# A nanobody against pistachio PHLOEM PROTEIN 2-LIKE A9-like

The starting design was a nanobody (VHH) that sat with all three CDR loops and part of its framework against the PHLOEM PROTEIN 2-LIKE A9-like protein of Pistacia vera. All structures and binding effects here are a model's predictions, presumably sensible but never measured.

Target sequence: MTAVKGLTTLGFGEREYEFLTRSQEGGPSSQVSTPTPQEGESSSQGNKIYKGAFDITWGNNDNYWKLPADEKSPAELKRVCWLQVTGKTKVKRGKSYEIEFNITLKADGFGWNGLPLFLMAKIGAKGKSIWKKIKPLEQTTDNKTFDIPKPDEKFIVKIPDNKGDEEQDLFFGFYEIWSNKWKGGLLINYATVKEVSEPN

Starting design: QVQLVESGGGLVQPGGSLRLSCVASGFTISDNLMNWFRQAPGKEREFVAGVYGEEDFTYYADSVKGRFTVSRDDAKNTVYLQMNSLKPEDTGVYYCKRGSKYSPEPLWGQGTQVTVSS

Predicted complex (target, then binder):
Amino acid sequence: MTAVKGLTTLGFGEREYEFLTRSQEGGPSSQVSTPTPQEGESSSQGNKIYKGAFDITWGNNDNYWKLPADEKSPAELKRVCWLQVTGKTKVKRGKSYEIEFNITLKADGFGWNGLPLFLMAKIGAKGKSIWKKIKPLEQTTDNKTFDIPKPDEKFIVKIPDNKGDEEQDLFFGFYEIWSNKWKGGLLINYATVKEVSEPN
Amino acid sequence: QVQLVESGGGLVQPGGSLRLSCVASGFTISDNLMNWFRQAPGKEREFVAGVYGEEDFTYYADSVKGRFTVSRDDAKNTVYLQMNSLKPEDTGVYYCKRGSKYSPEPLWGQGTQVTVSS
Repeated sequence: MTAVKGLTTLGFGEREYEFLTRSQEGGPSSQVSTPTPQEGESSSQGNKIYKGAFDITWGNNDNYWKLPADEKSPAELKRVCWLQVTGKTKVKRGKSYEIEFNITLKADGFGWNGLPLFLMAKIGAKGKSIWKKIKPLEQTTDNKTFDIPKPDEKFIVKIPDNKGDEEQDLFFGFYEIWSNKWKGGLLINYATVKEVSEPN
Repeated sequence: QVQLVESGGGLVQPGGSLRLSCVASGFTISDNLMNWFRQAPGKEREFVAGVYGEEDFTYYADSVKGRFTVSRDDAKNTVYLQMNSLKPEDTGVYYCKRGSKYSPEPLWGQGTQVTVSS
């Protein structure tokens, strides 16, 4: 019933929506596991990391996401309350990296107005999470493709130059898990984790 | 039985303070997203504040940032919302919520009334 249509998003009370999405059949996409950063390790120009390397919460449930089998086509968010897309990639100690997601906000996108979003980075599996709040997406009448964060909100993370391994894992993510609002109509085309120069 | 019980609401004048408590039973709060929501009469339930992850990342709605503080006490299995500099627009029923990426059904408390009035 209404749970399948994000536009009925919790006009009143999450409970009504939850019963329809009890997801007893689909279950959560419970892969706390594993995308290793295999194909998604950026070997291409700009260090693009594609859908095949993401861990997408609820991603194996066609009610919430459309994930074509090929590695590089966009991940399409139909609708979720718990938005969490993560990946990992190798980074070099002592270097700085800029983290972005390239997304398309579809003309029929919904639930994004006024809703702050977060990017996350964590250096090493036991590292402390670094959170970057980004401004709400601006819905338009046309499909619009752009990077987040915007240039005035860059998310740059410096990898400590301590003794230890030359490379380590950088975990990164795109989150909206707080609002309990249904949102959708978004394509995640790829992430980039690009080495940047230290400012003078 | 799994449940959340809020307490500490009441009537307070503008500029006053209240501290809400949310006691969890049947599960451990430390590994969960624990949120506060509120609902004013005639309006949708809206996010207020939350604490997430093993390092207690806290996040606040813009309307309460700087005035409210969310915290948790794992030993008491309790989440708190300290509300300072209260305004009439803070009036509503305050709900504690457990969010989990592994459960399609979030857990809500019964709510506690907060009224900010002269």

Numbering is sequential along each chain, not by an antibody scheme. Binder residues Leu33, Phe47, Tyr52, Phe57 and Tyr59 covered a largely aromatic surface formed by target Trp82, Phe118, Trp131, Ile177 and Trp178. Around it, binder Asn35 hydrogen-bonded to the backbone of target Trp178, binder Lys97 hydrogen-bonded to target Asn180, and binder Asp62 formed a salt bridge with target Lys133. Each variant was made from, and compared with, the incumbent, the best binder up to that point.

## Polar residues around the aromatic surface

Mutating Glu55 to Phe made predicted binding far weaker. The CDR2 glutamate had rested against target Lys128, and the variant could not be placed confidently. Losing a negative charge beside that lysine may have mattered in this pose.

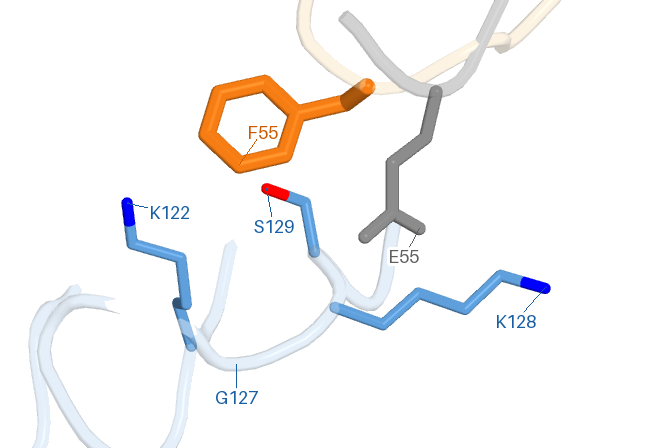
Glu55 to Phe on the earlier pose, near target Lys128 and Ser129, with the old side chain gray, the new one orange and target residues blue. Here and below, any dashes link polar atoms that lie close in one sampled model; only those that persist from model to model count as bonds in the text.

Lys101 to His and Tyr102 to Phe, made together in CDR3, were predicted to be harmful. The pose shifted, and histidine kept the lysine's contact with target Trp82 but not Thr57. Position 102 lost a faint contact with target Pro28. Neither mutation could be blamed individually.

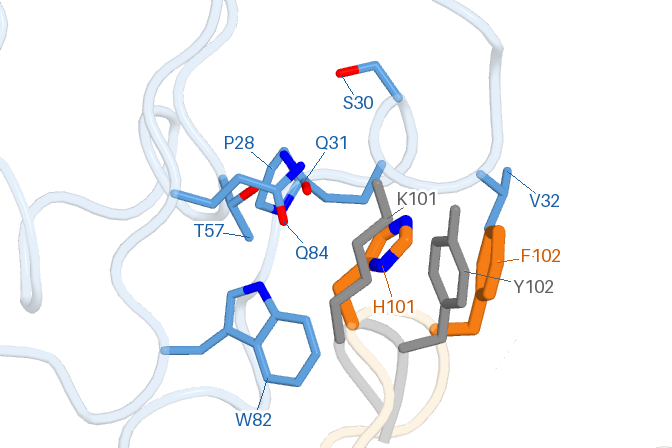
Lys101 to His and Tyr102 to Phe, near target Pro28, Thr57 and Trp82.

With Asn35 to Asp in CDR1, computed binding went down sharply, and no reliable pose emerged. Aspartate cannot donate a side-chain hydrogen bond, so it probably could not replace the amide's link to the backbone of target Trp178.

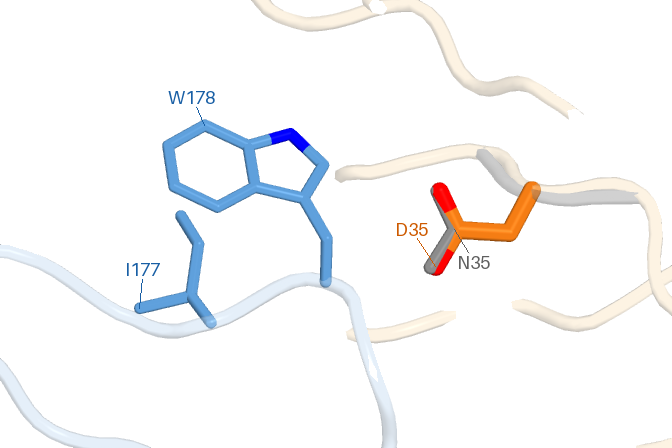
Asn35 to Asp on the earlier pose, beside target Ile177 and Trp178.

The Lys101 to Leu variant was predicted to bind far worse. Its placement was uncertain, but a shorter, branched, uncharged side chain may have been unable to lie along target Thr57 and Trp82 as lysine had.

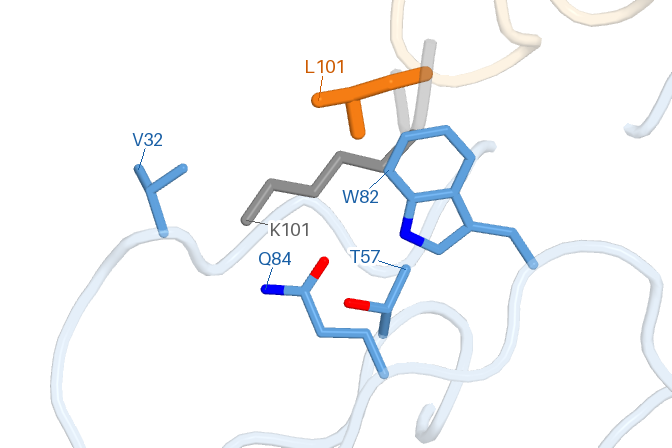
Lys101 to Leu on the earlier pose, beside target Thr57 and Trp82.

## Loops facing target Trp82, Trp131 and Trp178

Changing Leu33 to Ile in CDR1 lowered predicted affinity. Isoleucine still met target Trp82, Ile177 and Trp178, but the binder moved. Its Phe47 left target Trp178, and its Tyr59 and Asp62 left target Lys133, breaking the salt bridge. New contacts with target Ser129 and Gln24 apparently did not compensate.

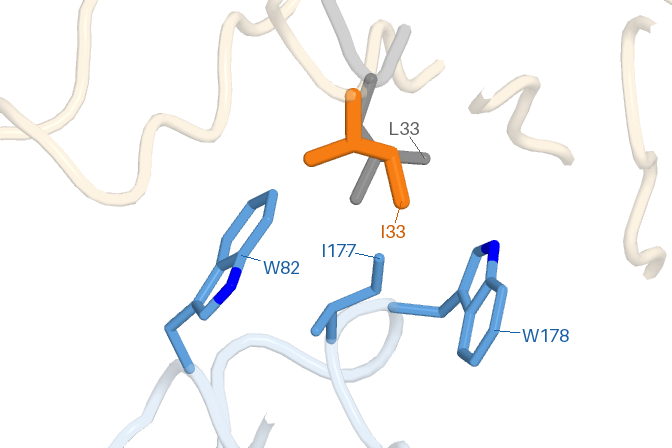
Leu33 to Ile, with target Trp82, Ile177 and Trp178.

Tyr59 to Leu in CDR2 weakened predicted binding. In a shifted pose, leucine retained target Phe118 and Trp178 but lost Lys133, suggesting that the longer aromatic side chain spanned this patch better.

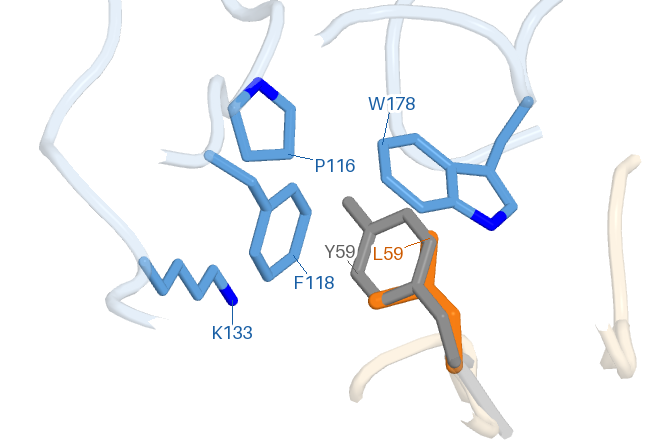
Tyr59 to Leu, with target Phe118, Lys133 and Trp178.

Ser100 to Val in CDR3 left computed binding about the same and was not kept. Serine had only grazed target Trp82. After a shift, valine also brushed target Gln24, Trp58 and Cys81, without packing firmly anywhere.

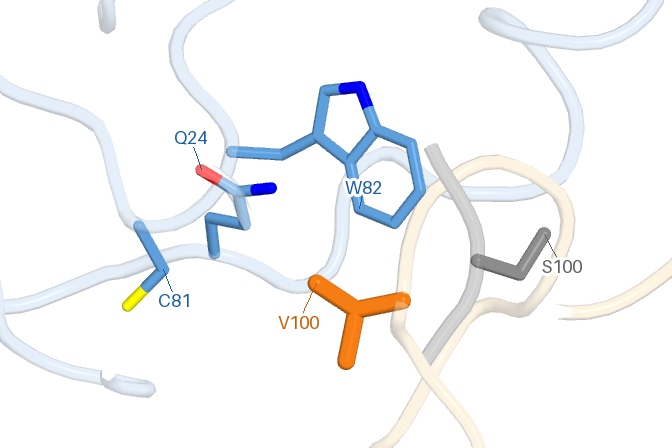
Ser100 to Val on the new pose, near target Gln24, Cys81 and Trp82.

Ser100 to Trp was predicted to be harmful. The large ring still only skimmed target Trp82, so its bulk seemingly moved the binder without adding useful packing.

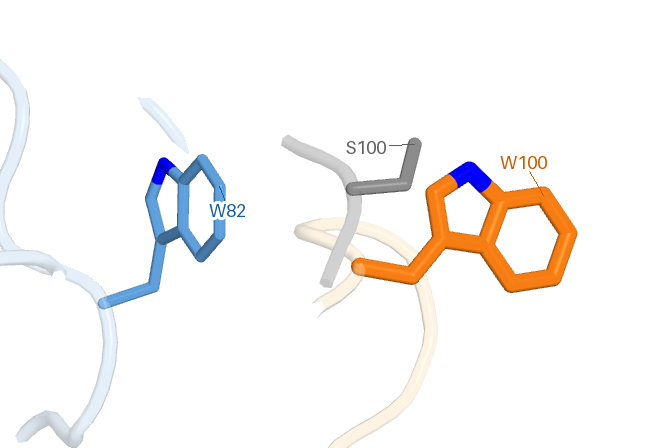
Ser100 to Trp, beside target Trp82.

When Glu55 to His was combined with Phe57 to Lys, predicted affinity fell steeply. No dependable pose remained. The pair removed both the acid beside target Lys128 and the ring lying on target Phe118, Trp131 and Trp178. Burying a lysine there could be costly, although the two effects were not separated.

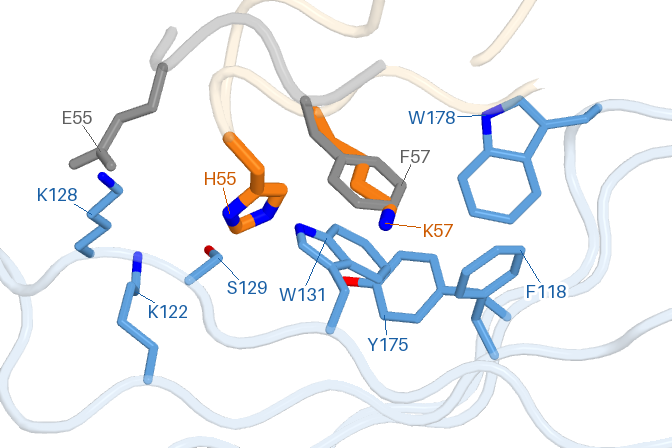
Glu55 to His and Phe57 to Lys on the earlier pose, near target Phe118, Lys128 and Trp131.

A variant pairing Tyr52 to Met with Ser100 to Val was predicted to bind much worse. It could not be docked with confidence. The CDR2 tyrosine had contacted target Trp82, Trp131 and Ile177, and its loss was the likelier cause, since Val100 alone had appeared harmless.

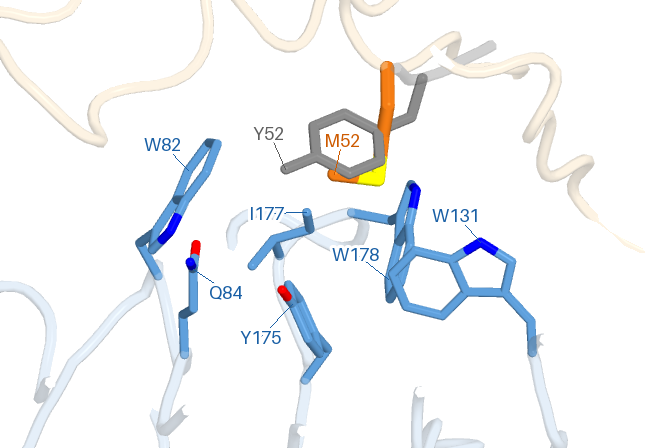
Tyr52 to Met, with target Trp82, Trp131 and Ile177.

Tyr52 to Ser alone made predicted binding far weaker and left the pose uncertain. Serine retained a hydroxyl and methionine had offered hydrophobic bulk, so the target's tryptophans probably favored the ring itself. The starting design remained the incumbent.

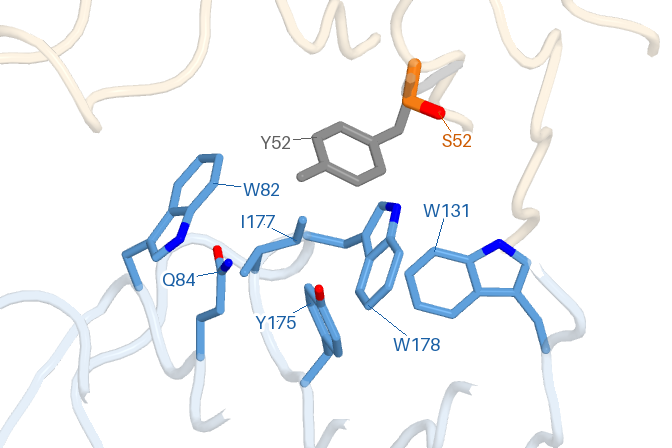
Tyr52 to Ser on the earlier pose, with target Trp82, Trp131 and Ile177.

## The CDR3 edge and the CDR1 center

Pro104 to Ile raised predicted affinity, and this variant became the incumbent. Proline had lightly touched target Thr21 and Trp58, whereas isoleucine settled against target Tyr64 and Trp182. The pose shifted, and binder Glu55 gained packing and hydrogen bonding with target Ser129. A larger hydrophobic side chain and a freer CDR3 backbone may both have contributed.

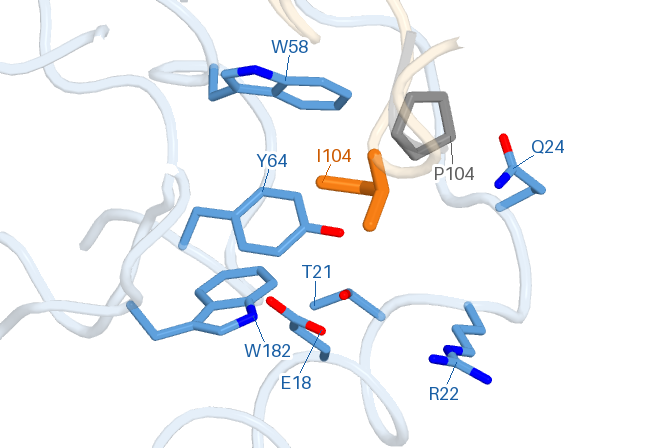
Pro104 to Ile, near target Thr21, Trp58, Tyr64 and Trp182.

On this background, Leu33 to Gly sent computed binding far down. The model found no convincing pose, presumably because glycine left a gap against target Trp82, Ile177 and Trp178.

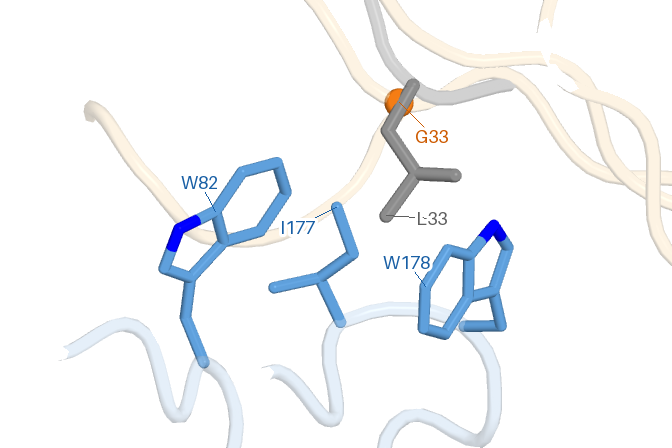
Leu33 to Gly, with target Trp82, Ile177 and Trp178.

## CDR2 beside target Ser129

Glu55 to Gly was predicted to be very harmful. Glutamate had been packing against target Lys128 and Ser129 and hydrogen-bonding to the serine's side chain and backbone. Glycine scarcely reached either residue, and binder Phe37 came away from target Ser179 and Asn180, suggesting that position 55 helped to steady the whole pose.

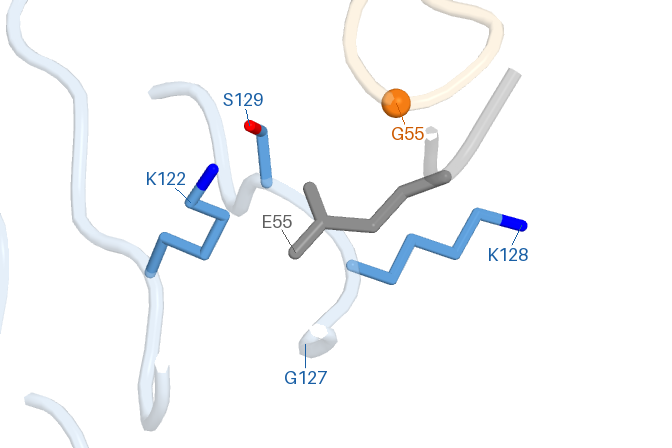
Glu55 to Gly, near target Lys128 and Ser129.

Glu55 to Phe, now made alongside Ile104, strengthened predicted binding and was carried forward. The ring gave up the glutamate's hydrogen bonds but lay against target Met120, Ser129, Trp131 and Tyr175, a mostly hydrophobic site. As the pose adjusted, binder Lys97 regained its hydrogen bond to target Asn180, binder Asn35 lost its bond to target Trp178, and binder Tyr52 left target Trp131. The same mutation had been predicted to be very harmful in the starting design, so the shift accompanying Ile104 may have brought this site within reach.

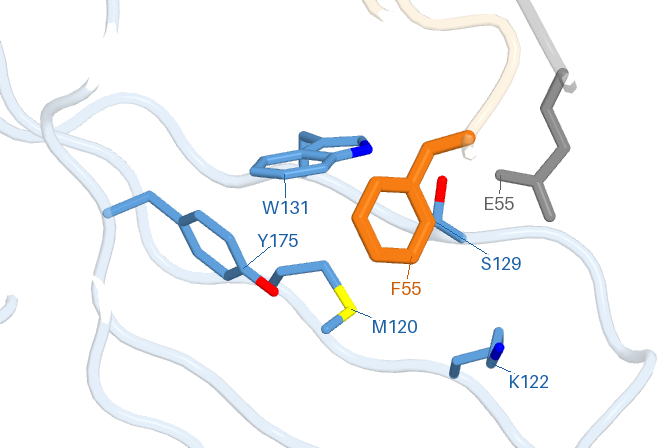
Glu55 to Phe on the new pose, with target Met120, Ser129, Trp131 and Tyr175.

## The loops around target Trp82 and Trp178

Leu33 to Phe lowered predicted affinity greatly, leaving no trustworthy pose. Taken with isoleucine and glycine, this suggested that the space among target Trp82, Ile177 and Trp178 suited both the size and the shape of leucine.

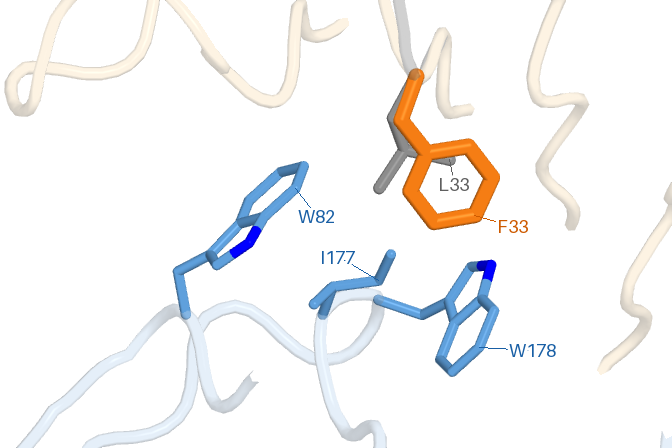
Leu33 to Phe on the earlier pose, with target Trp82, Ile177 and Trp178.

Asn35 to Asp, repeated on this incumbent, made predicted binding much weaker. Asparagine had by now only grazed target Ile177 and Trp178, while aspartate made no lasting contact in a different pose. A lost hydrogen bond therefore could not explain both results at this position, and a negative charge near the hydrophobic surface was a plausible common cause.

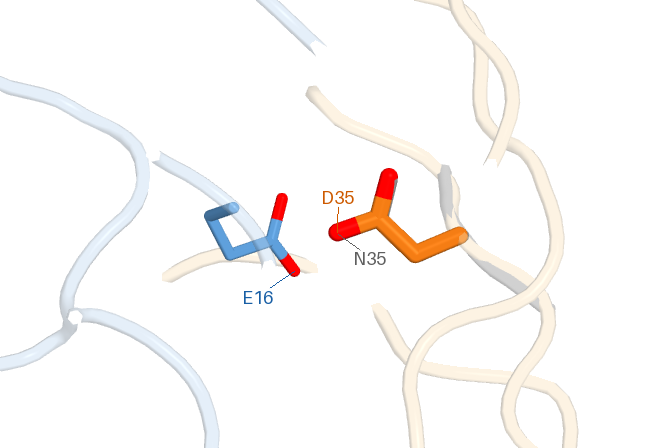
Asn35 to Asp on the new pose, near target Glu16.

With Thr58 to Ile and Lys101 to Arg together, computed binding went up, and both were kept. Binder position 58, in CDR2, had no stable target contact before or after. In a shifted pose, Arg101 preserved the lysine's packing on target Trp82 and the hydrogen bond from its own backbone to target Trp58, but lost target Thr57. These contacts did not explain the gain, and neither mutation was tested alone.

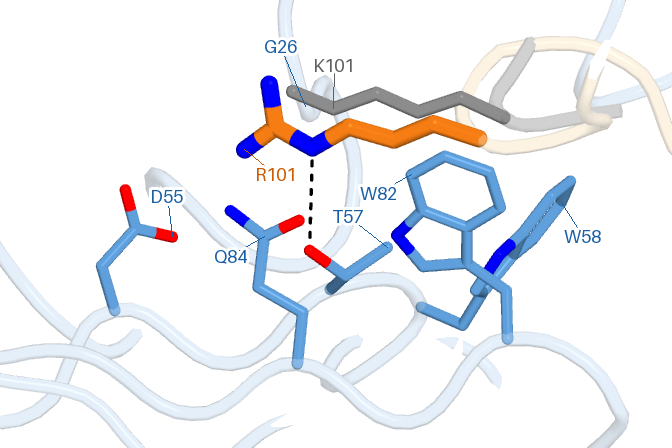
Lys101 to Arg, with target Thr57, Trp58 and Trp82.

## The complete interface

This last variant was the best overall and was predicted to bind far better than the start. It carried Glu55 to Phe, Thr58 to Ile, Lys101 to Arg and Pro104 to Ile.

Final design: QVQLVESGGGLVQPGGSLRLSCVASGFTISDNLMNWFRQAPGKEREFVAGVYGEFDFIYYADSVKGRFTVSRDDAKNTVYLQMNSLKPEDTGVYYCKRGSRYSIEPLWGQGTQVTVSS

In its confidently modelled interface, binder Ile104 had moved onto target Tyr17, Leu20 and Trp58. Nearby, binder Tyr102 met target Glu25, and binder Glu105 met target Tyr17.

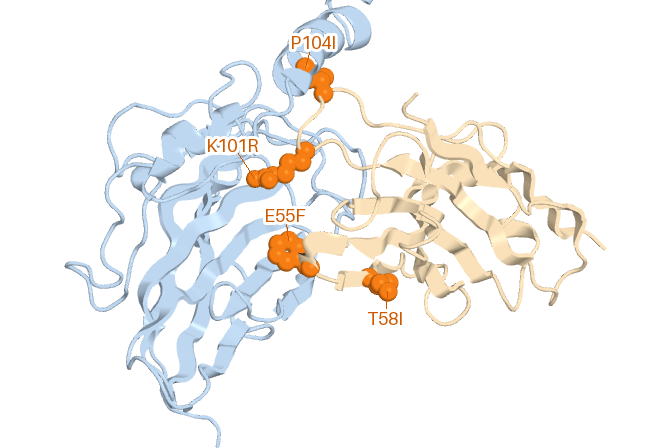
The final complex, with the target pale blue, the binder pale orange and side chains differing from the start as orange spheres.

Against this target, the predictions favored a closely fitted hydrophobic center: leucine at binder position 33 and aromatic rings at 52, 59 and probably 57, covering target Trp82, Phe118, Trp131, Ile177 and Trp178. Binder Phe37, Phe47, Asp62 and Lys97 added packing and polar links but were never varied. At the edges, the predictions favored a long, basic side chain at 101, isoleucine at 104 and, once Ile104 was present, phenylalanine at 55. They disfavored reshaping Leu33, removing the central rings, and placing aspartate at 35, glycine at 55, tryptophan at 100 or leucine at 101.